Swapping residues in a minibinder for an archaeal DUF1699 protein

The starting design is a 94-residue minibinder that lays its second and third helices against a mostly helical patch of its target, a DUF1699 family protein from Archaea.

Target: MKIRVVSSKDEIMLLSSDERIVHLAFRPSDKDIFSLIKTCPGIKAIHVPCSYEKTISRSIRMFLNMQNIALLEGDVWGHRKDINEYYEIKKSFIDRINELKNEGNNEKEIFKKMKKETRLSQDLINYIIDS

Starting design: MSKEEELKKKVEELEKLVEKYGKLDDEFDDADFLTEMGEMVVEKIYKKLAESENMSEEEREKFLKKYIELLDVLLEQFENIDEKIKKKKKKKKK

Structure prediction before any mutation:
């Protein structure tokens, strides 16, 4: 699984229309989020740092929900945009999450165990569990 | 008034605001994005209303409640823009 990392509002207009999961490494306005949805009409999730997520308006949250777009909070630890535009989640981590789910662990337990192996956000892990 | 009638009334109100503020010029970027978002919401609601005959009663109730709430928030946003437009016009005249 890979997540396109976006560092500025100007970069939104340069995105491929095929992007499905985007991380915003800047504080987005309502307009920025709307522009992202227009540029990437197949988008399934928007991942934002916790402090920036708190400033997203109620109207945008409800609009995202209407569009079936997940709003996820968390950081992309260790990502270097000069090396890769994407934050890549190893298949081994996805397989491990699904293994823990099949063992009957709940979301809390899965996050606690995955925290030892990875720095994936809780919302991102939960998104993987529900997918 | 039923929730469906309430939804339809609020959709019509939003349509009028989208038309009104869609004609405003470059001074009000907030109006541009909000009118475009409003257009998408209106289109989605009409599609859902056409589909609602095939929904279960539970699904229909969820849909109506969800979109009424979104409309209330959007209508409030347009009221806020109206206040901002009045304040900017007052400052420019001075």
């Amino acid at each position: 699984m890979k997540i396109r990392v976006v560092s500025s509002k100007d970069e939104i207009m340069l995105l491929s229309s095929d992007e499905r999961i985007v991380h915003l490494a800047f504080r987005p306005s309502d307009k920025d989020i709307f522009s992202l949805i227009k540029t990437c009409p197949g988008i399934k999730a928007i991942h934002v740092p916790c402090s920036y997520e708190k400033t997203i308006s109620r109207s945008i949250r409800m609009f995202l929900n209407m569009q079936n777009i997940a709003l996820l909070e968390g950081d992309v630890w260790g990502h270097r945009k000069d090396i890769n535009e994407y934050y890549e989640i190893k298949k081994s981590f996805i397989d491990r999450i699904n293994e823990l789910k099949n063992e009957g662990n709940n979301e809390k337990e899965i996050f606690k165990k995955m925290k030892k192996e990875t720095r994936l956000s809780q919302d991102l892990i939960n998104y993987i569990i529900d997918s | 008034m039923s929730k469906e009638e309430e939804l339809k009334k609020k959709v019509e109100e939003l349509e009028k605001l989208v038309e009104k503020y869609g004609k405003l010029d470059d001074e009000f970027d907030d109006a541009d994005f909000l009118t475009e978002m409003g257009e998408m919401v209106v289109e989605k609601i009409y599609k859902k209303l056409a589909e609602s005959e095939n929904m279960s009663e539970e699904e229909r109730e969820k849909f109506l409640k969800k979109y009424i709430e979104l409309l209330d928030v959007l209508l409030e946003q347009f009221e806020n823009i109206d206040e901002k437009i009045k304040k900017k016009k007052k400052k420019k005249k001075k």

The binder's second helix covers target F34 and F63, while its third lies along target R58, M62 and M66. Swaps always name binder residues, and each mutant is built on and compared with the best design so far. All structures and binding effects here are computed, not measured in a laboratory.

Problem: Binder Y67 rests against target M66. Is Y67F predicted to be better, worse or tied?

Solution: Tied. Phenylalanine keeps that contact, suggesting the hydroxyl adds little in this design.

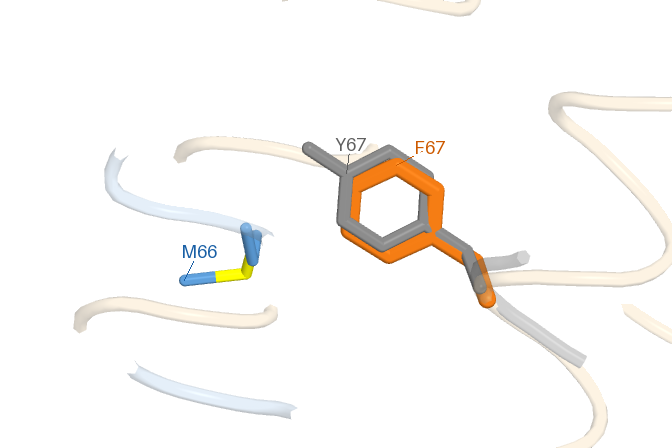
Y67F beside target M66, with the old side chain gray, the new one orange and the target blue. Only one of the repeated predictions is pictured each time, with dashes for its possible hydrogen bonds; the text goes by what most predictions agree on, which may be fewer bonds.

Problem: Binder F33 lies against target D30, K31 and F34. Characterise the predicted binding of F33E.

Solution: Severely impaired. The binder finds no reliable placement. Glutamate probably fails to replace the ring's nonpolar surface, and target D30 may repel it.

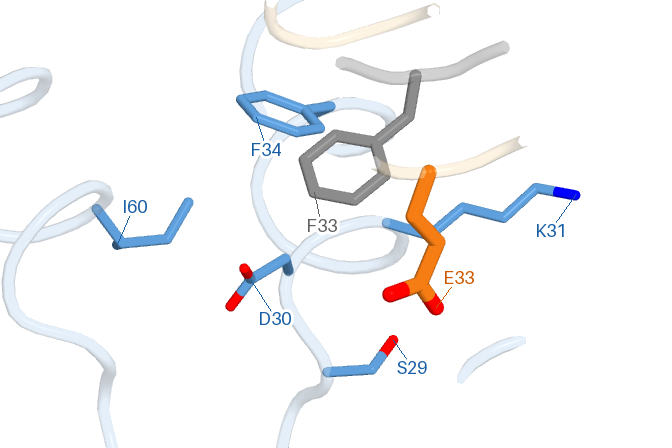
F33E with target D30, K31, F34 and I60.

Problem: Were the binder to carry F33N, putting a neutral amide in that same spot, how would it fare?

Solution: Likely far worse. The pose is again uncertain, so negative charge alone seems not to be the trouble.

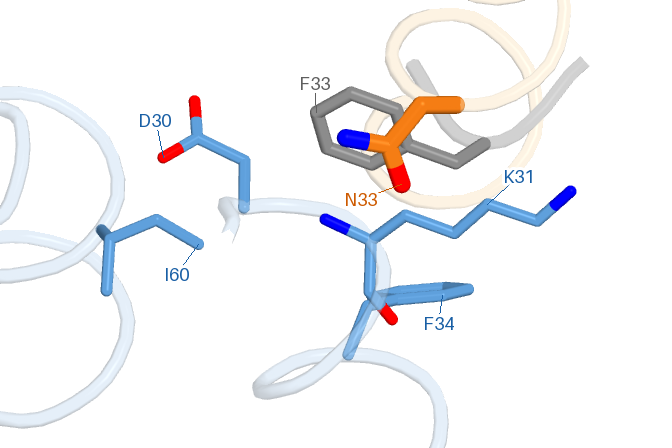
F33N with target D30, K31, F34 and I60.

Problem: F33S replaces the same ring with a small hydroxyl side chain. Is the prediction better, worse or tied?

Solution: Far worse. Serine only grazes the ring's partners, and binder V41 and K44 lose target M66. Removing bulk here seems to loosen the helix farther along.

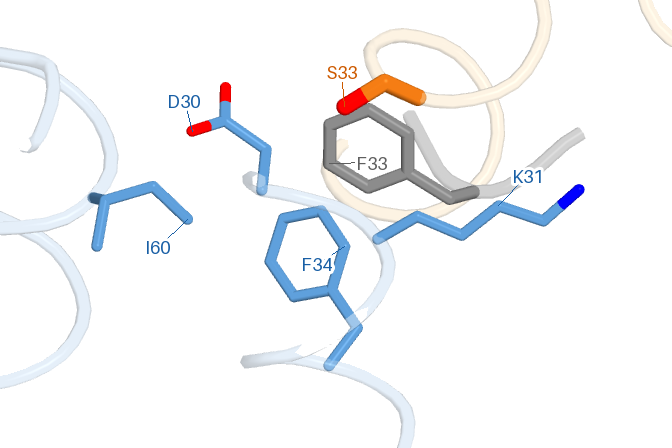
F33S with target D30, K31, F34 and I60.

Problem: Binder E36 touches target F34 and forms a salt bridge with target K38. What binding outcome is expected for E36L?

Solution: Strongly impaired binding. Leucine keeps target F34 but loses the lysine, which probably needs a polar partner.

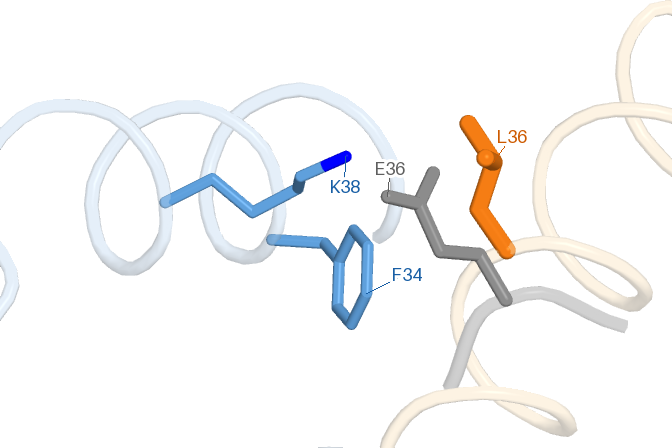
E36L with target F34 and K38.

Problem: Binder K66 hydrogen-bonds to target N65. How would a K66I mutant fare?

Solution: Likely on par. Isoleucine merely brushes target M62 and N65, so the hydrogen bond appears dispensable.

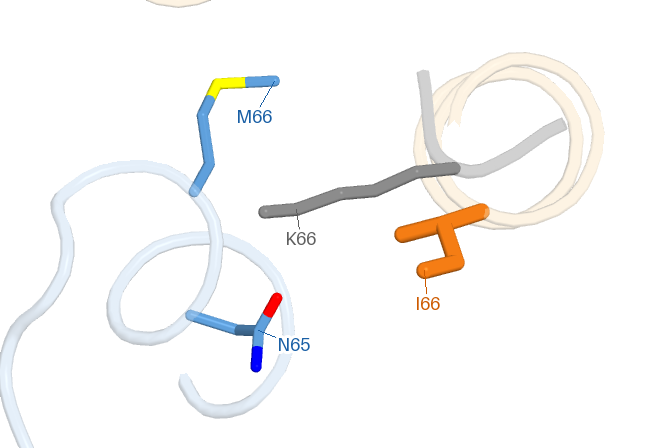
K66I with target N65 and M66.

Problem: Binder K44 touches target M66, binder K66 bonds to target N65, and binder L70 meets target M62 and M66. Are K44D, K66Q and L70F together predicted to be better, worse or tied?

Solution: Better, and this mutant becomes the best design so far. Binder F70 spans target S59, M62, F63 and M66, while the new aspartate and glutamine make only glancing contact. Binder F33 gains target I60, though binder D29 loses its salt bridge to target K31 and binder V41 loses target M66. The ring plausibly fills this nonpolar patch more fully, but the swaps cannot be credited separately.

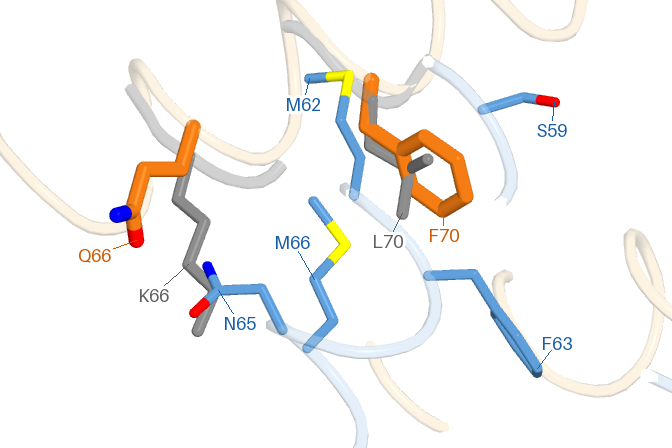
L70F and K66Q with target S59, M62, F63, N65 and M66.

Problem: Binder V73 sits against target R58, S59 and M62. Characterise the predicted binding of V73A.

Solution: About unchanged. Alanine retains only target S59, and binder F33 loses target I60. The salt bridge from binder D29 returns, and binder V41 and D44 meet target M66, perhaps compensating.

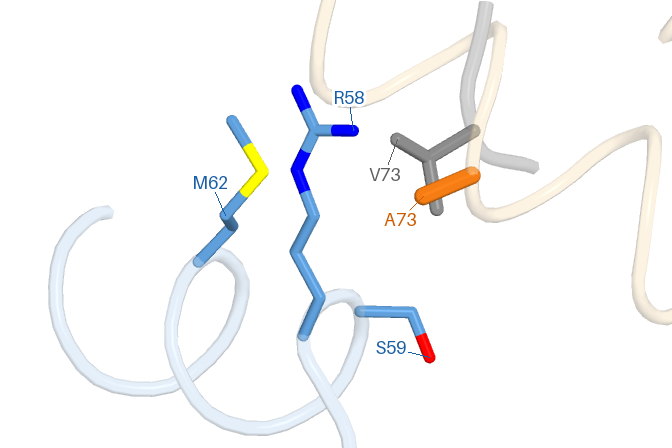
V73A with target R58, S59 and M62.

Problem: Were the binder to carry E36Q, removing the charge that pairs with target K38, how would it fare?

Solution: Likely on par. Glutamine keeps target F34 and hydrogen-bonds to the lysine, though binder F33 loses target I60. Set beside leucine, this suggests a polar contact suffices without charge.

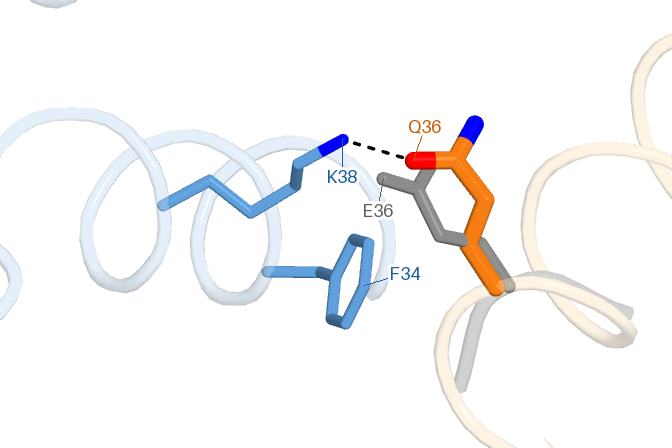
E36Q with target F34 and K38.

Problem: Binder M37 contacts target F34 and F63. Is M37F predicted to be better, worse or tied?

Solution: Better, and the swap is carried forward. The ring keeps both partners and adds target S59 and I60, probably filling the space between the target's helices. Binder M40 now meets target K38, which binder E36 holds by its salt bridge alone, and binder Y67 hydrogen-bonds to target Q67.

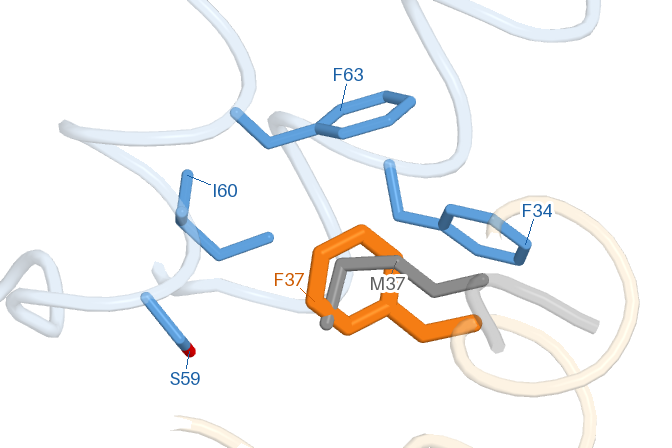
M37F with target F34, S59, I60 and F63.

Problem: Binder E36 contacts target F34 and K38, binder Q66 now rests on target M66, and binder L74 skims target S59. What binding outcome is expected for E36L, Q66F and L74M together?

Solution: Strongly impaired binding. Leucine loses the salt bridge, phenylalanine meets target M62 and N65, and methionine still just skims. Binder D44 gains target M66, but binder F33 and F37 lose target I60 and binder V41 loses target F63. E36L, harmful alone earlier, is the main suspect, though the others may contribute.

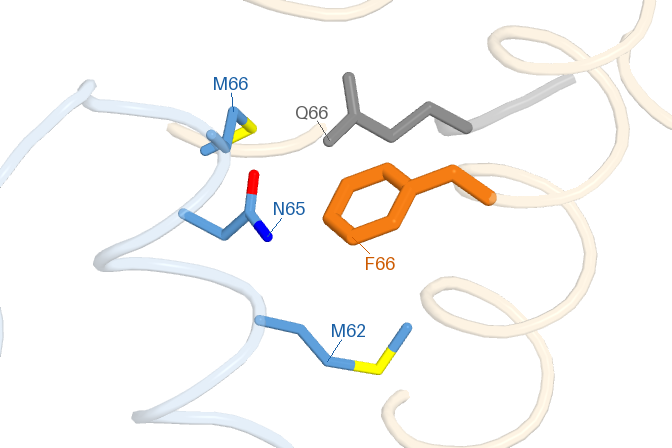
Q66F with target M62, N65 and M66.

Problem: Binder F33 now touches target D30, K31, F34 and I60. How would an F33W mutant fare?

Solution: Likely on par. Tryptophan keeps all but target I60, suggesting another large aromatic can serve here.

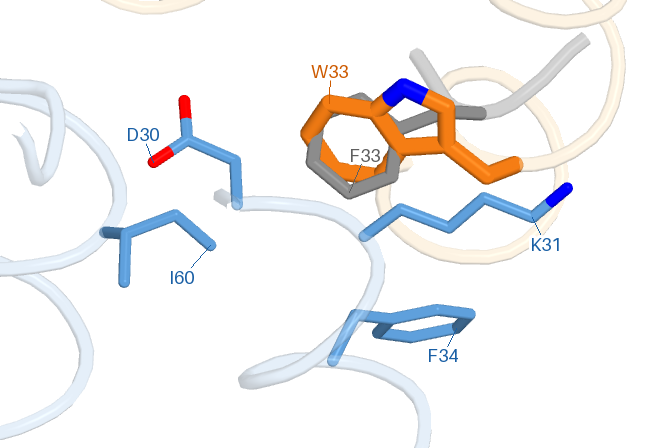
F33W with target D30, K31, F34 and I60.

Problem: F33T puts a short, branched side chain among those same partners. Is the prediction better, worse or tied?

Solution: Far worse. Threonine holds only target K31 and is presumably too small and polar to replace a ring.

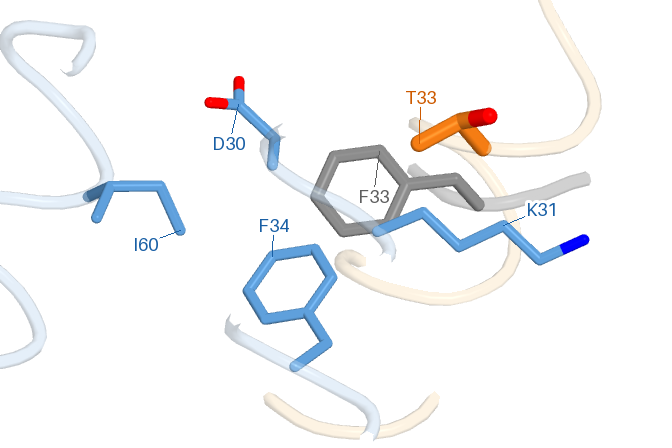
F33T with target D30, K31, F34 and I60.

Problem: Binder E5, in the first helix, has no lasting target contact. Characterise the predicted binding of E5A.

Solution: About unchanged. Alanine also stays clear of the target, which likely explains the tie. A hydrogen bond appears between binder K48 and target Q67 without evident benefit.

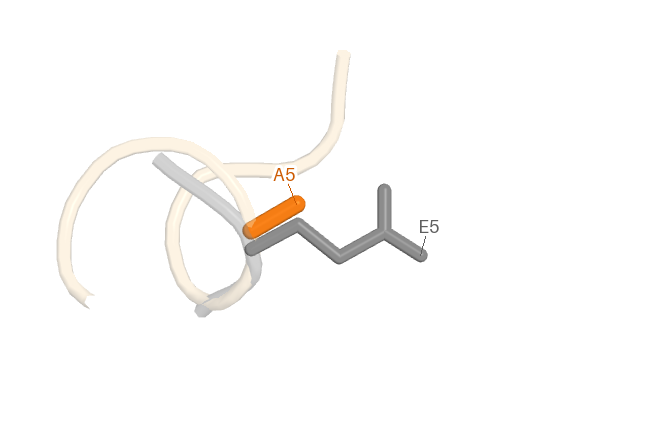
E5A, with no target residue close enough to draw.

Problem: Binder L74 lightly brushes target S59. Were the binder to carry L74F, how would it fare?

Solution: Likely on par. The ring meets that serine more fully, but a small polar partner probably offers little nonpolar surface to bury.

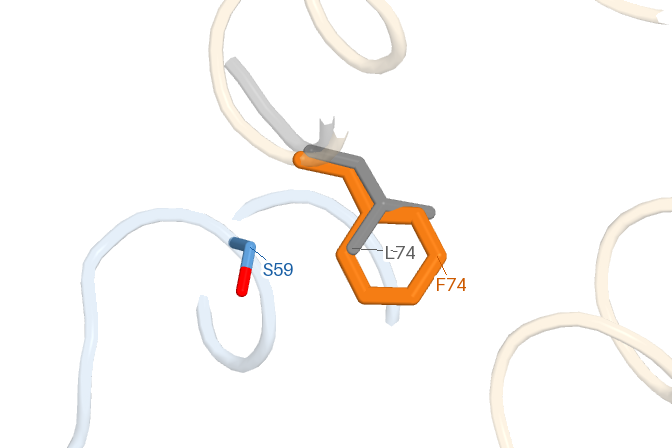
L74F with target S59.

Problem: Binder F37 contacts target F34, S59, I60 and F63. Is F37L predicted to be better, worse or tied?

Solution: Far worse. Like the original methionine, leucine reaches only the phenylalanines. Binder F33 loses target I60, binder M40 loses target K38, and binder Y67 loses its bond to target Q67. Being nonpolar seems insufficient without the ring's reach.

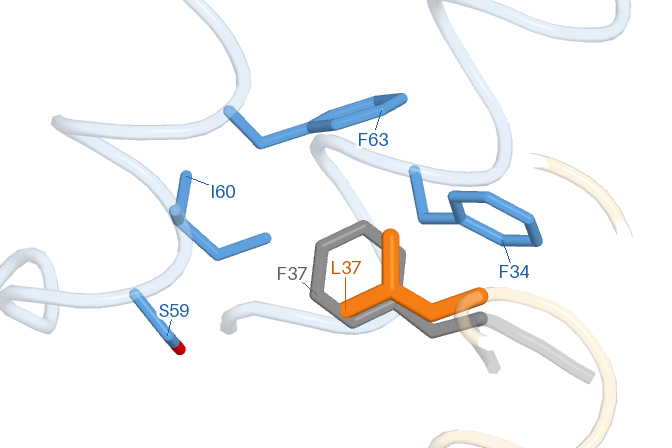
F37L with target F34, S59, I60 and F63.

Problem: Binder F33 touches target D30, K31, F34 and I60, binder D44 now hydrogen-bonds to target Q67, and binder F78 has no stable target contact. What binding outcome is expected for F33W, D44E and F78L together?

Solution: Roughly unchanged binding. Tryptophan again misses target I60, glutamate only grazes target Q67, and leucine stays away. Binder L74 settles against target S59, while binder M40 loses target K38 and binder Y67 loses its hydrogen bond. The bonds to target Q67 may therefore matter little.

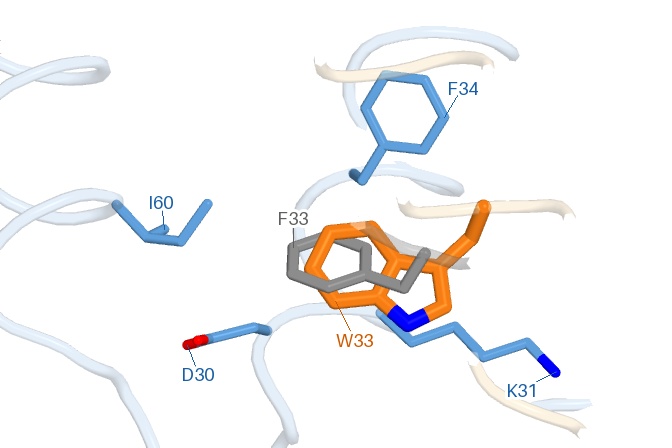
F33W with target D30, K31, F34 and I60.

The best design overall carries M37F, K44D, K66Q and L70F. It is predicted to bind far better than the start, with a confidently modelled interface.

Final design: MSKEEELKKKVEELEKLVEKYGKLDDEFDDADFLTEFGEMVVEDIYKKLAESENMSEEEREKFLKQYIEFLDVLLEQFENIDEKIKKKKKKKKK

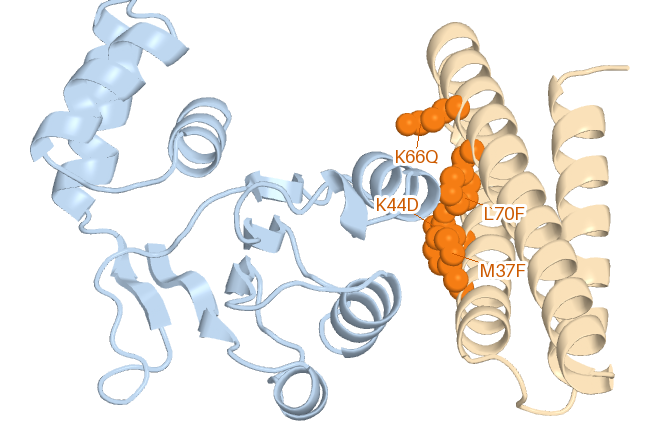
The final complex, with the target pale blue, the binder pale orange and changed side chains as orange spheres.

For this target, the predictions favor aromatic rings over the nonpolar surface formed by target F34, I60, M62, F63 and M66. Binder position 33 needs a large aromatic, phenylalanine or tryptophan, and position 37 does best with phenylalanine. Phenylalanine also appears to suit position 70, although it arrived with other swaps. Binder position 36 needs a polar partner for target K38, either glutamate or glutamine.

Binder M40 and V41 add nonpolar cover and binder E69 pairs with target R58, but none was varied. Binder positions 5, 66, 67, 73 and 74 each tolerated a single swap without predicted gain. The predictions argue against small or polar side chains at binder position 33, and against leucine at 36 or 37.